Target, a DUF2218 domain-containing protein from Alphaproteobacteria: MTKTIATVPTEHGWKYVQQLCKHWSHKLEVDLGDQKGTVKFDNAIAVMTCDEAGLTVTIEAESEDLLERFKGVVSSHLDRFAFREAPLPFDWKPA

Starting nanobody (VHH), numbered sequentially along the chain: QVQLVESGGGLVQPGRSLRLSCAASGYLFSLFILAWYRQAPGKQRELVASIDDSSNPIYADSVKGRFTISRDNGKNTVYLQMNSLKPEDTAVYYCNVPGTDYWGQGTQVTVSS

All structures and outcomes described here are computed predictions, and none is an experimental measurement.

## Candidate 1

Asp53Gly, in the binder's CDR2, gives a large predicted loss. Asp53 hydrogen-bonds to the target's His23, Trp24 and His77 and engages Lys27 through both a salt bridge and a backbone hydrogen bond. Glycine has no side chain to serve this cluster, and the complex cannot be modelled with confidence. The starting design remains the current lead.

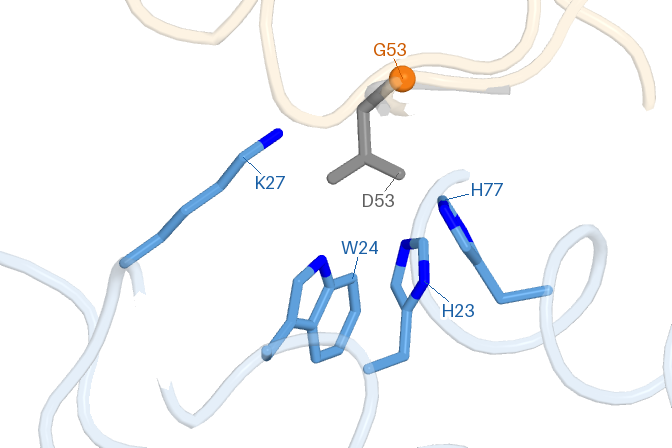
Asp53Gly beside target His23, Trp24, Lys27 and His77, with the old side chain in gray, the new residue in orange and target residues in blue. Dashes in these pictures mark polar contacts in a single prediction; the description keeps to bonds found in a majority of the models.

## Candidate 2

Phe32Glu in CDR1 and Ser54Asp in CDR2 are together predicted to strengthen binding. Phe32 rests against target Val73, whereas Glu32 forms a salt bridge with Arg69. Ser54 only grazes the target's His23 and Lys27, but Asp54 packs against His23 and His26, hydrogen-bonds to His26 and pairs with Lys27. Binder Leu31 loses contact with Val73. Each new carboxylate finds a positive partner, a plausible source of the gain, though their contributions cannot be separated. This candidate becomes the current lead.

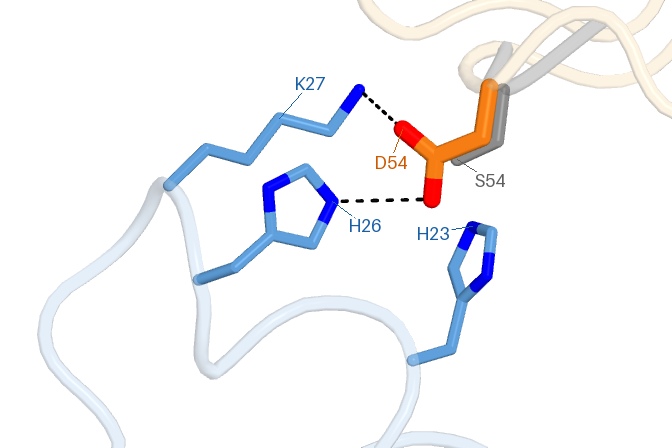
Ser54Asp with target His23, His26 and Lys27.

## Candidate 3

With Ser50Trp and Asp52Trp in CDR2, the nanobody is predicted to bind far worse. Trp50 replaces serine's hydrogen bond to target Arg80 with packing. Trp52 extends aspartate's Arg80 contact to His23, His77 and Phe81. Binder Ser30 gains a backbone hydrogen bond to target Lys27, but Asp54 loses its hold on His26 and Lys27. The bulky rings may displace the loop, costing more than their added surface returns.

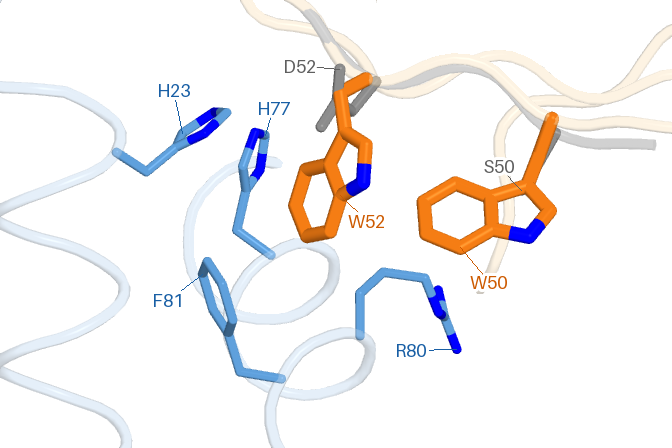
Asp52Trp and Ser50Trp with target His23, His77, Arg80 and Phe81.

## Candidate 4

The predicted effect of Asp53Arg is strongly negative. No reliable binding pose emerges. Arginine puts a long, positive side chain where aspartate pairs with target Lys27 and hydrogen-bonds to His23, Trp24 and His77, so it probably both repels the lysine and suits the other partners poorly.

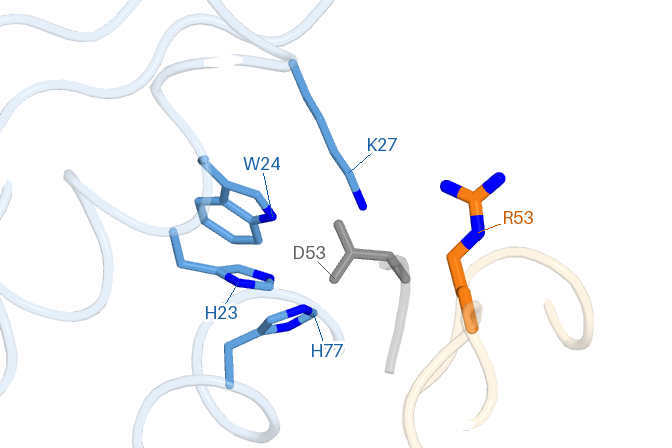
Asp53Arg with target His23, Trp24, Lys27 and His77.

## Candidate 5

Tyr27Phe in CDR1, combined with Asp52Ser, is predicted to weaken binding. In the current lead, binder residue 27 only brushes target Arg69, and phenylalanine does the same. Ser52 gives up most of aspartate's packing against Arg80. Nearby, binder Asp53 loses its backbone hydrogen bond to target Lys27, and Asp54 its packing against His26. These changes point toward position 52, although this pair alone cannot establish that.

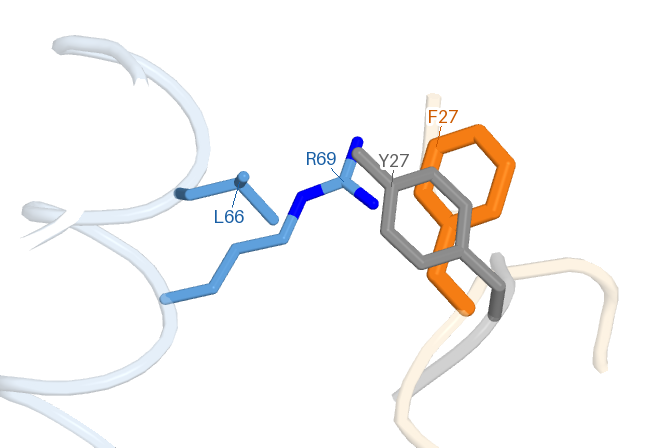
Tyr27Phe with target Leu66 and Arg69.

## Candidate 6

A large predicted loss follows Asp52Leu. Leucine keeps the contact with target Arg80 and adds His23, yet binder Asp53 again loses its backbone bond to Lys27, and Asp54 its packing against His26. Aspartate may matter here by placing negative charge near Arg80 or by shaping CDR2, and extra hydrophobic contact does not compensate.

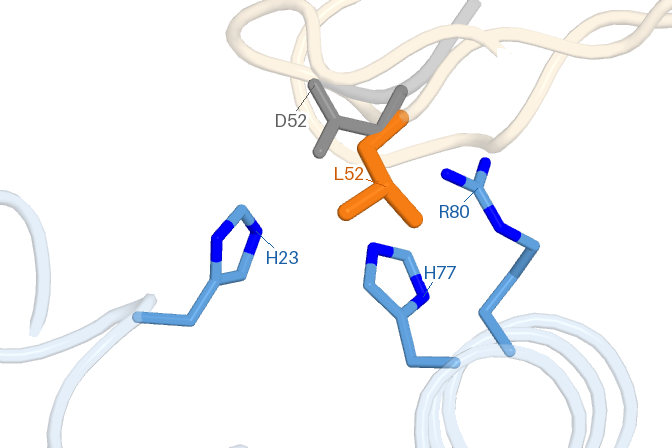
Asp52Leu with target His23, His77 and Arg80.

## Candidate 7

Ile33Thr, in CDR1, is predicted to weaken binding greatly. Isoleucine packs against Ser76, His77 and Arg80 on a target helix, while the smaller, more polar threonine scarcely reaches them. Binder Asp54 also stops packing against His26. The position appears to need enough nonpolar bulk to fill the space against this helix.

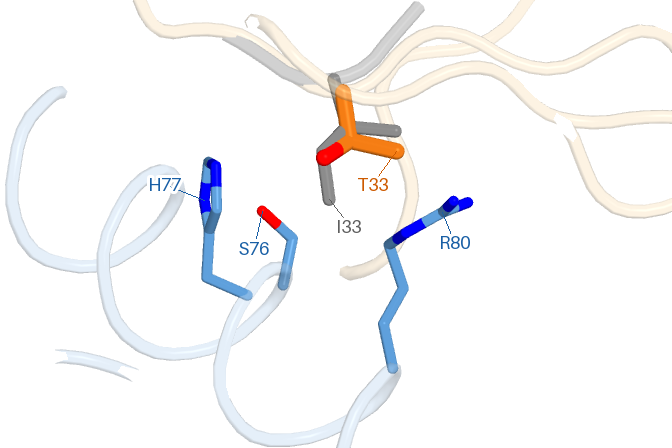
Ile33Thr with target Ser76, His77 and Arg80.

## Candidate 8

Pairing Leu31Phe in CDR1 with Asp52Leu has a strongly negative predicted effect. Phe31 retains leucine's contact with target Phe41 and adds a backbone hydrogen bond to His77, Leu52 touches His23 as well as Arg80, and binder Glu32 now meets Val73. However, binder Ile33 loses Arg80, Asp53 its backbone bond to Lys27, and Asp54 its hydrogen bond to His26. Asp52Leu alone gives a large loss, so Phe31 fails to rescue it but need not be harmful.

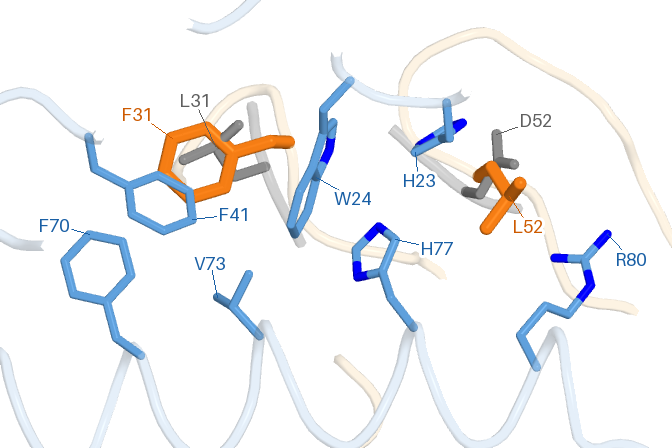
Leu31Phe and Asp52Leu with target His23, Trp24, Phe41, Phe70, Val73, His77 and Arg80.

## Candidate 9

Asp53Gly, now made in the lead carrying Glu32 and Asp54, is predicted to bind much worse. The complex can be modelled this time, but glycine makes only a glancing contact with target Lys27, and the bonds to His23, Trp24 and His77 disappear. Binder Asp54 also loses its packing against His23 and His26. A neighbouring carboxylate evidently cannot stand in for the one at position 53.

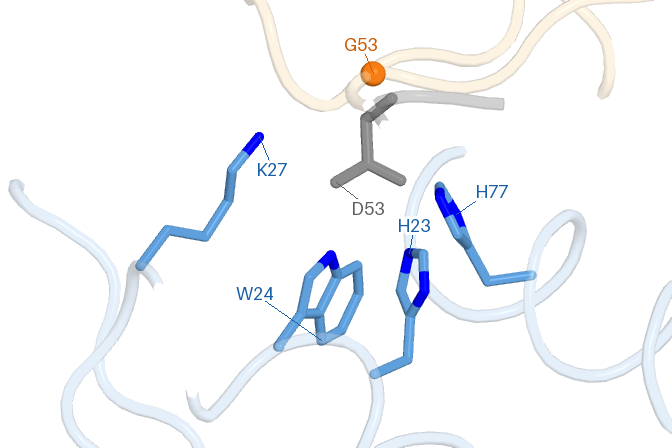
Asp53Gly in the current lead, with target His23, Trp24, Lys27 and His77.

## Candidate 10

Asp52Arg together with Asp53Ser produces a large predicted loss. The binder's placement becomes uncertain, so no new contacts can be assigned. Two negative charges vanish from beside target Arg80 and Lys27, and a positive one arrives. Repulsion at 52 and the loss of the polar network at 53 could each contribute.

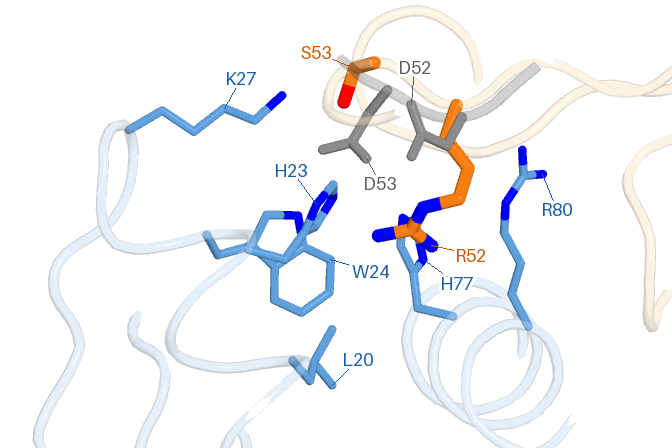
Asp53Ser and Asp52Arg laid onto the earlier design's pose, with target Leu20, His23, Trp24, Lys27, His77 and Arg80.

## Candidate 11

Ile58Lys, in CDR2, leaves predicted binding about the same. Lysine packs against target Arg80, as isoleucine does, and adds a hydrogen bond to its backbone, but it also brings two positive charges close together. These effects may cancel. The mutation is not carried forward.

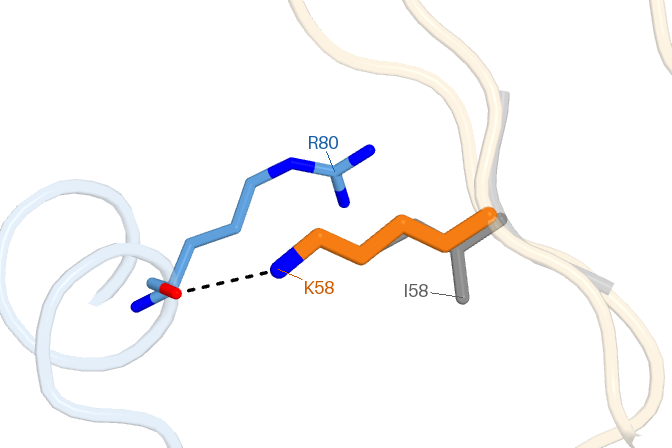
Ile58Lys with target Arg80.

## Candidate 12

Combining Tyr27Gly with Tyr102Ile in CDR3 has a neutral predicted effect. Both binder tyrosines lie at the fringe of target Arg69. Gly27 stays in marginal contact, and Ile102 has no consistent target partner. Neither ring seems to contribute much to this lead, which is retained.

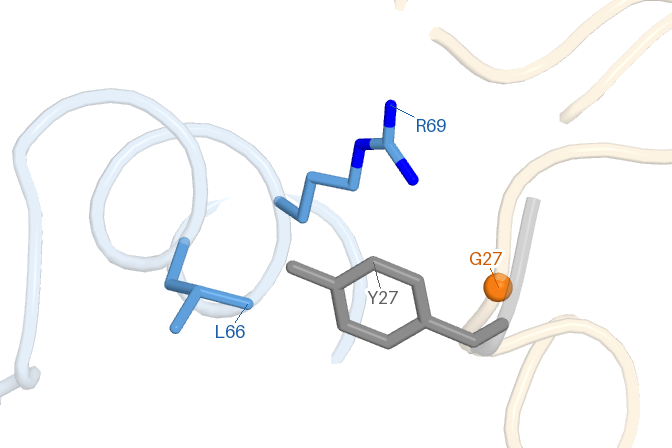
Tyr27Gly with target Leu66 and Arg69.

## Candidate 13

On its own, Tyr27Phe makes no appreciable difference to predicted binding. Either ring merely skims target Arg69, so the hydroxyl appears dispensable. This result implicates Asp52Ser in the loss seen with candidate 5. The current lead keeps tyrosine.

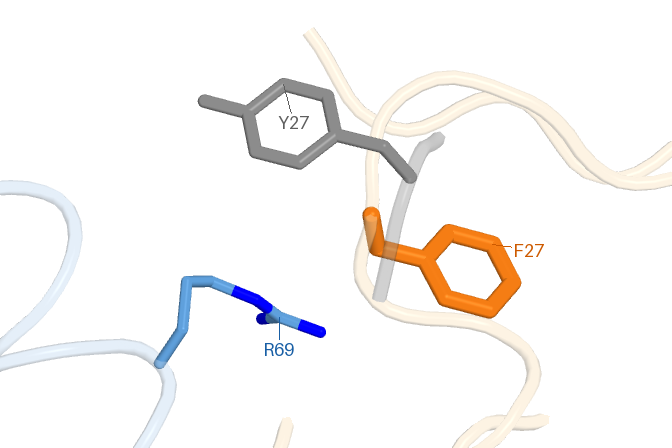
Tyr27Phe with target Arg69, with the old binder laid onto the new pose.

## Candidate 14

Predicted binding is essentially unchanged by Tyr102His. Tyrosine's faint contact with target Arg69 gives way to no persistent contact at all. As in candidate 12, this CDR3 position seems too peripheral to matter, and the lead stays as it is.

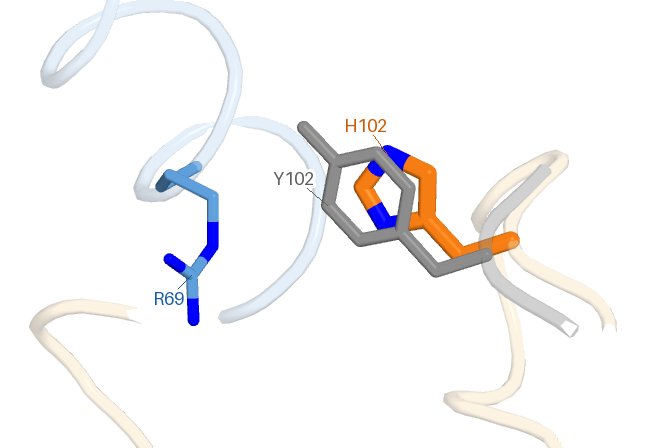
Tyr102His with target Arg69.

## Candidate 15

Gly99Arg, in CDR3, yields a predicted gain. Glycine hardly contacts the target's Gly72 and Ser76. Arginine packs along Gly72, Ser75 and Ser76, forms a salt bridge with Asp79 and hydrogen-bonds to the backbone of Leu88 in a target loop. Binder Leu28 loses its packing against Phe70. The long side chain likely helps by covering unused helix surface and delivering its charge to an acidic partner. This candidate becomes the current lead.

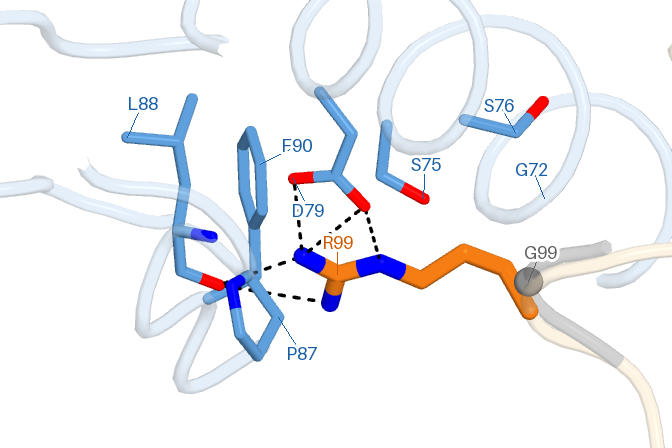
Gly99Arg with target Gly72, Ser75, Ser76, Asp79, Pro87, Leu88 and Phe90.

## Candidate 16

The candidate bearing Leu31Tyr and Asp53Val is predicted to bind far worse. Where leucine touches only Phe41, Tyr31 packs against the target's Leu28, Phe41, Phe70 and Val73 and hydrogen-bonds to Asp42. Binder Asp52 gains a salt bridge to Arg80, and Tyr102 packs against Arg69. Val53, however, forfeits aspartate's polar network and only grazes Lys27, while Asp54 loses packing against His23 and His26. Given the earlier results at 53, valine is the likelier cause, although neither mutation is tested alone.

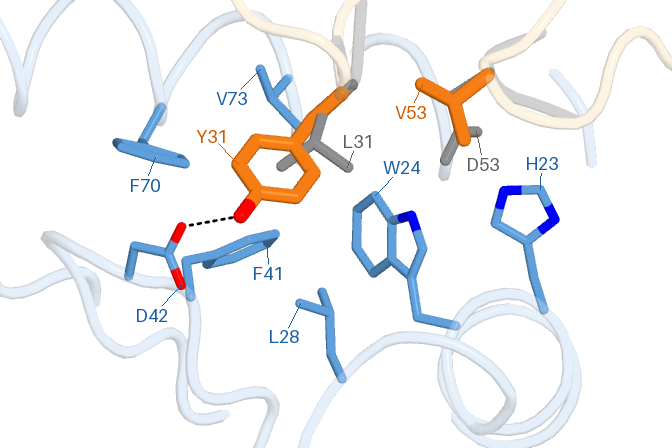
Leu31Tyr and Asp53Val with target His23, Trp24, Leu28, Phe41, Asp42, Phe70 and Val73.

## Candidate 17

For Glu32Tyr with Asp53Leu, the predicted effect is strongly negative. No dependable pose is found. In the lead, binder Glu32 pairs with target Arg69 and packs against Val73, while Asp53 pairs with Lys27. Neither replacement can form a salt bridge, and leucine's side chain cannot hydrogen-bond to His23, Trp24 or His77. The change at 53 may be enough to explain the loss.

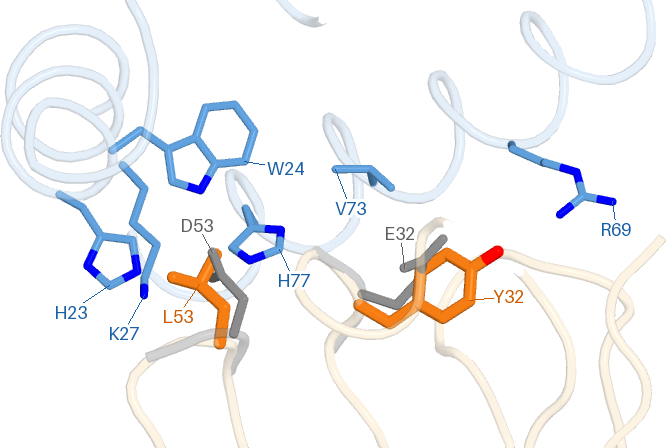
Asp53Leu and Glu32Tyr with target His23, Trp24, Lys27, Arg69, Val73 and His77.

## Candidate 18

Asp53Glu brings neither a predicted gain nor a loss. Glutamate preserves the hydrogen bonds to target His23, Trp24 and His77 and the Lys27 salt bridge, and it adds packing against His77. The backbone bond to Lys27 disappears, as do binder Asp54's contacts with His23 and His26, so these alone seem not to be decisive. The carboxylate at 53 appears to matter more than side-chain length. The lead keeps aspartate.

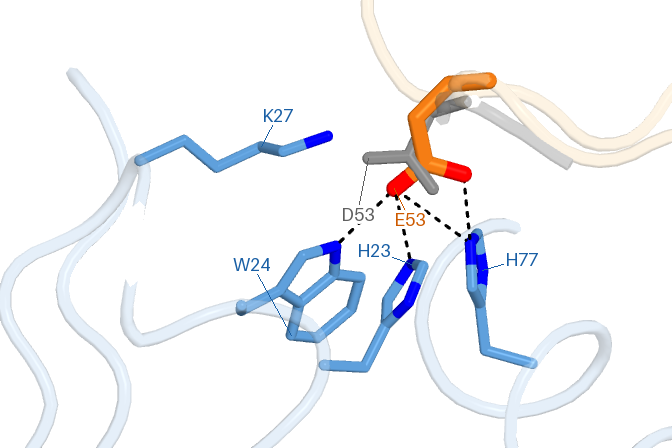
Asp53Glu with target His23, Trp24, Lys27 and His77.

## Candidate 19

With Leu28Trp and Leu31Phe in CDR1, the nanobody is predicted to bind about as well as the current lead. Binder residue 28 goes from slight contact with target Arg69 to a backbone hydrogen bond. Phe31 reaches beyond Phe41 to the target's Trp24, Lys27, Leu28 and Val73. The contacts do not explain why this broader packing brings no benefit, and the pair is not carried forward.

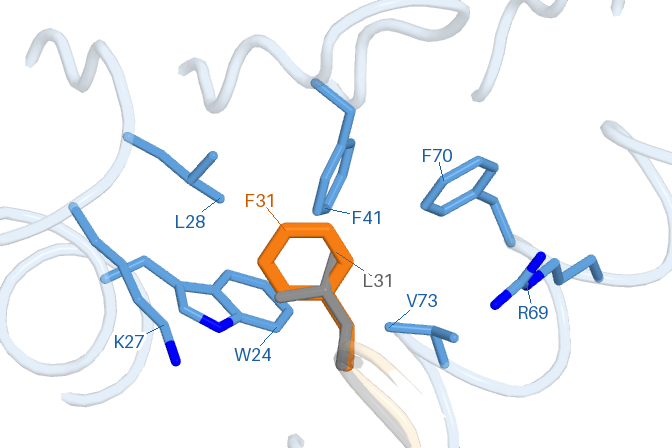
Leu31Phe with target Trp24, Lys27, Leu28, Phe41, Arg69, Phe70 and Val73.

## Final design and target preferences

The best design overall is candidate 15, carrying Phe32Glu, Ser54Asp and Gly99Arg. It is predicted to bind far better than the starting nanobody, with a confidently modelled interface.

Final sequence: QVQLVESGGGLVQPGRSLRLSCAASGYLFSLEILAWYRQAPGKQRELVASIDDDSNPIYADSVKGRFTISRDNGKNTVYLQMNSLKPEDTAVYYCNVPRTDYWGQGTQVTVSS

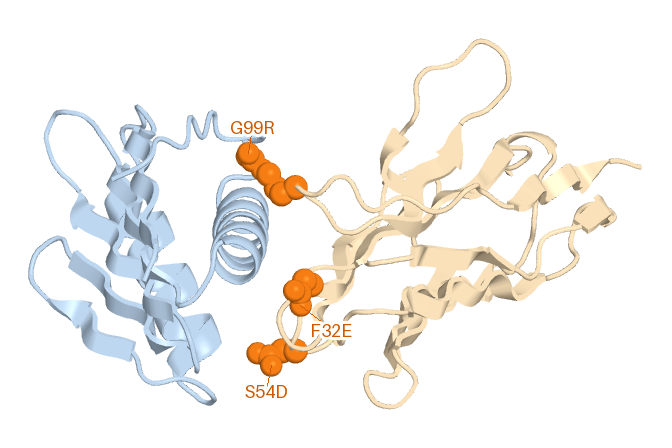
The whole final complex, with the target in pale blue, the binder in pale orange and side chains that differ from the start as orange spheres.

The predictions favor charges matched to particular target residues. Binder position 53 needs a carboxylate, aspartate or glutamate, to engage the target's His23, Trp24, Lys27 and His77. Binder Glu32 and Asp54, favored as a pair, meet Arg69 and Lys27, while Arg99 lies along the target helix to reach Asp79 and the Leu88 backbone. Position 33 favors isoleucine's nonpolar bulk against Ser76, His77 and Arg80. Target Arg80 is also held by binder Ser50, Asn56 and Ile58, and nearby position 52 does best as aspartate.

Binder positions 27 and 102 tolerate substitution, as does 58 with lysine, and larger rings at 28 and 31 together bring no predicted advantage. The predictions argue against removing or reversing the charge at 53, replacing Asp52, crowding 50 and 52 with tryptophans, or shrinking Ile33 to threonine. On this target, added hydrophobic contact is not predicted to make up for disrupting the acidic CDR2 loop.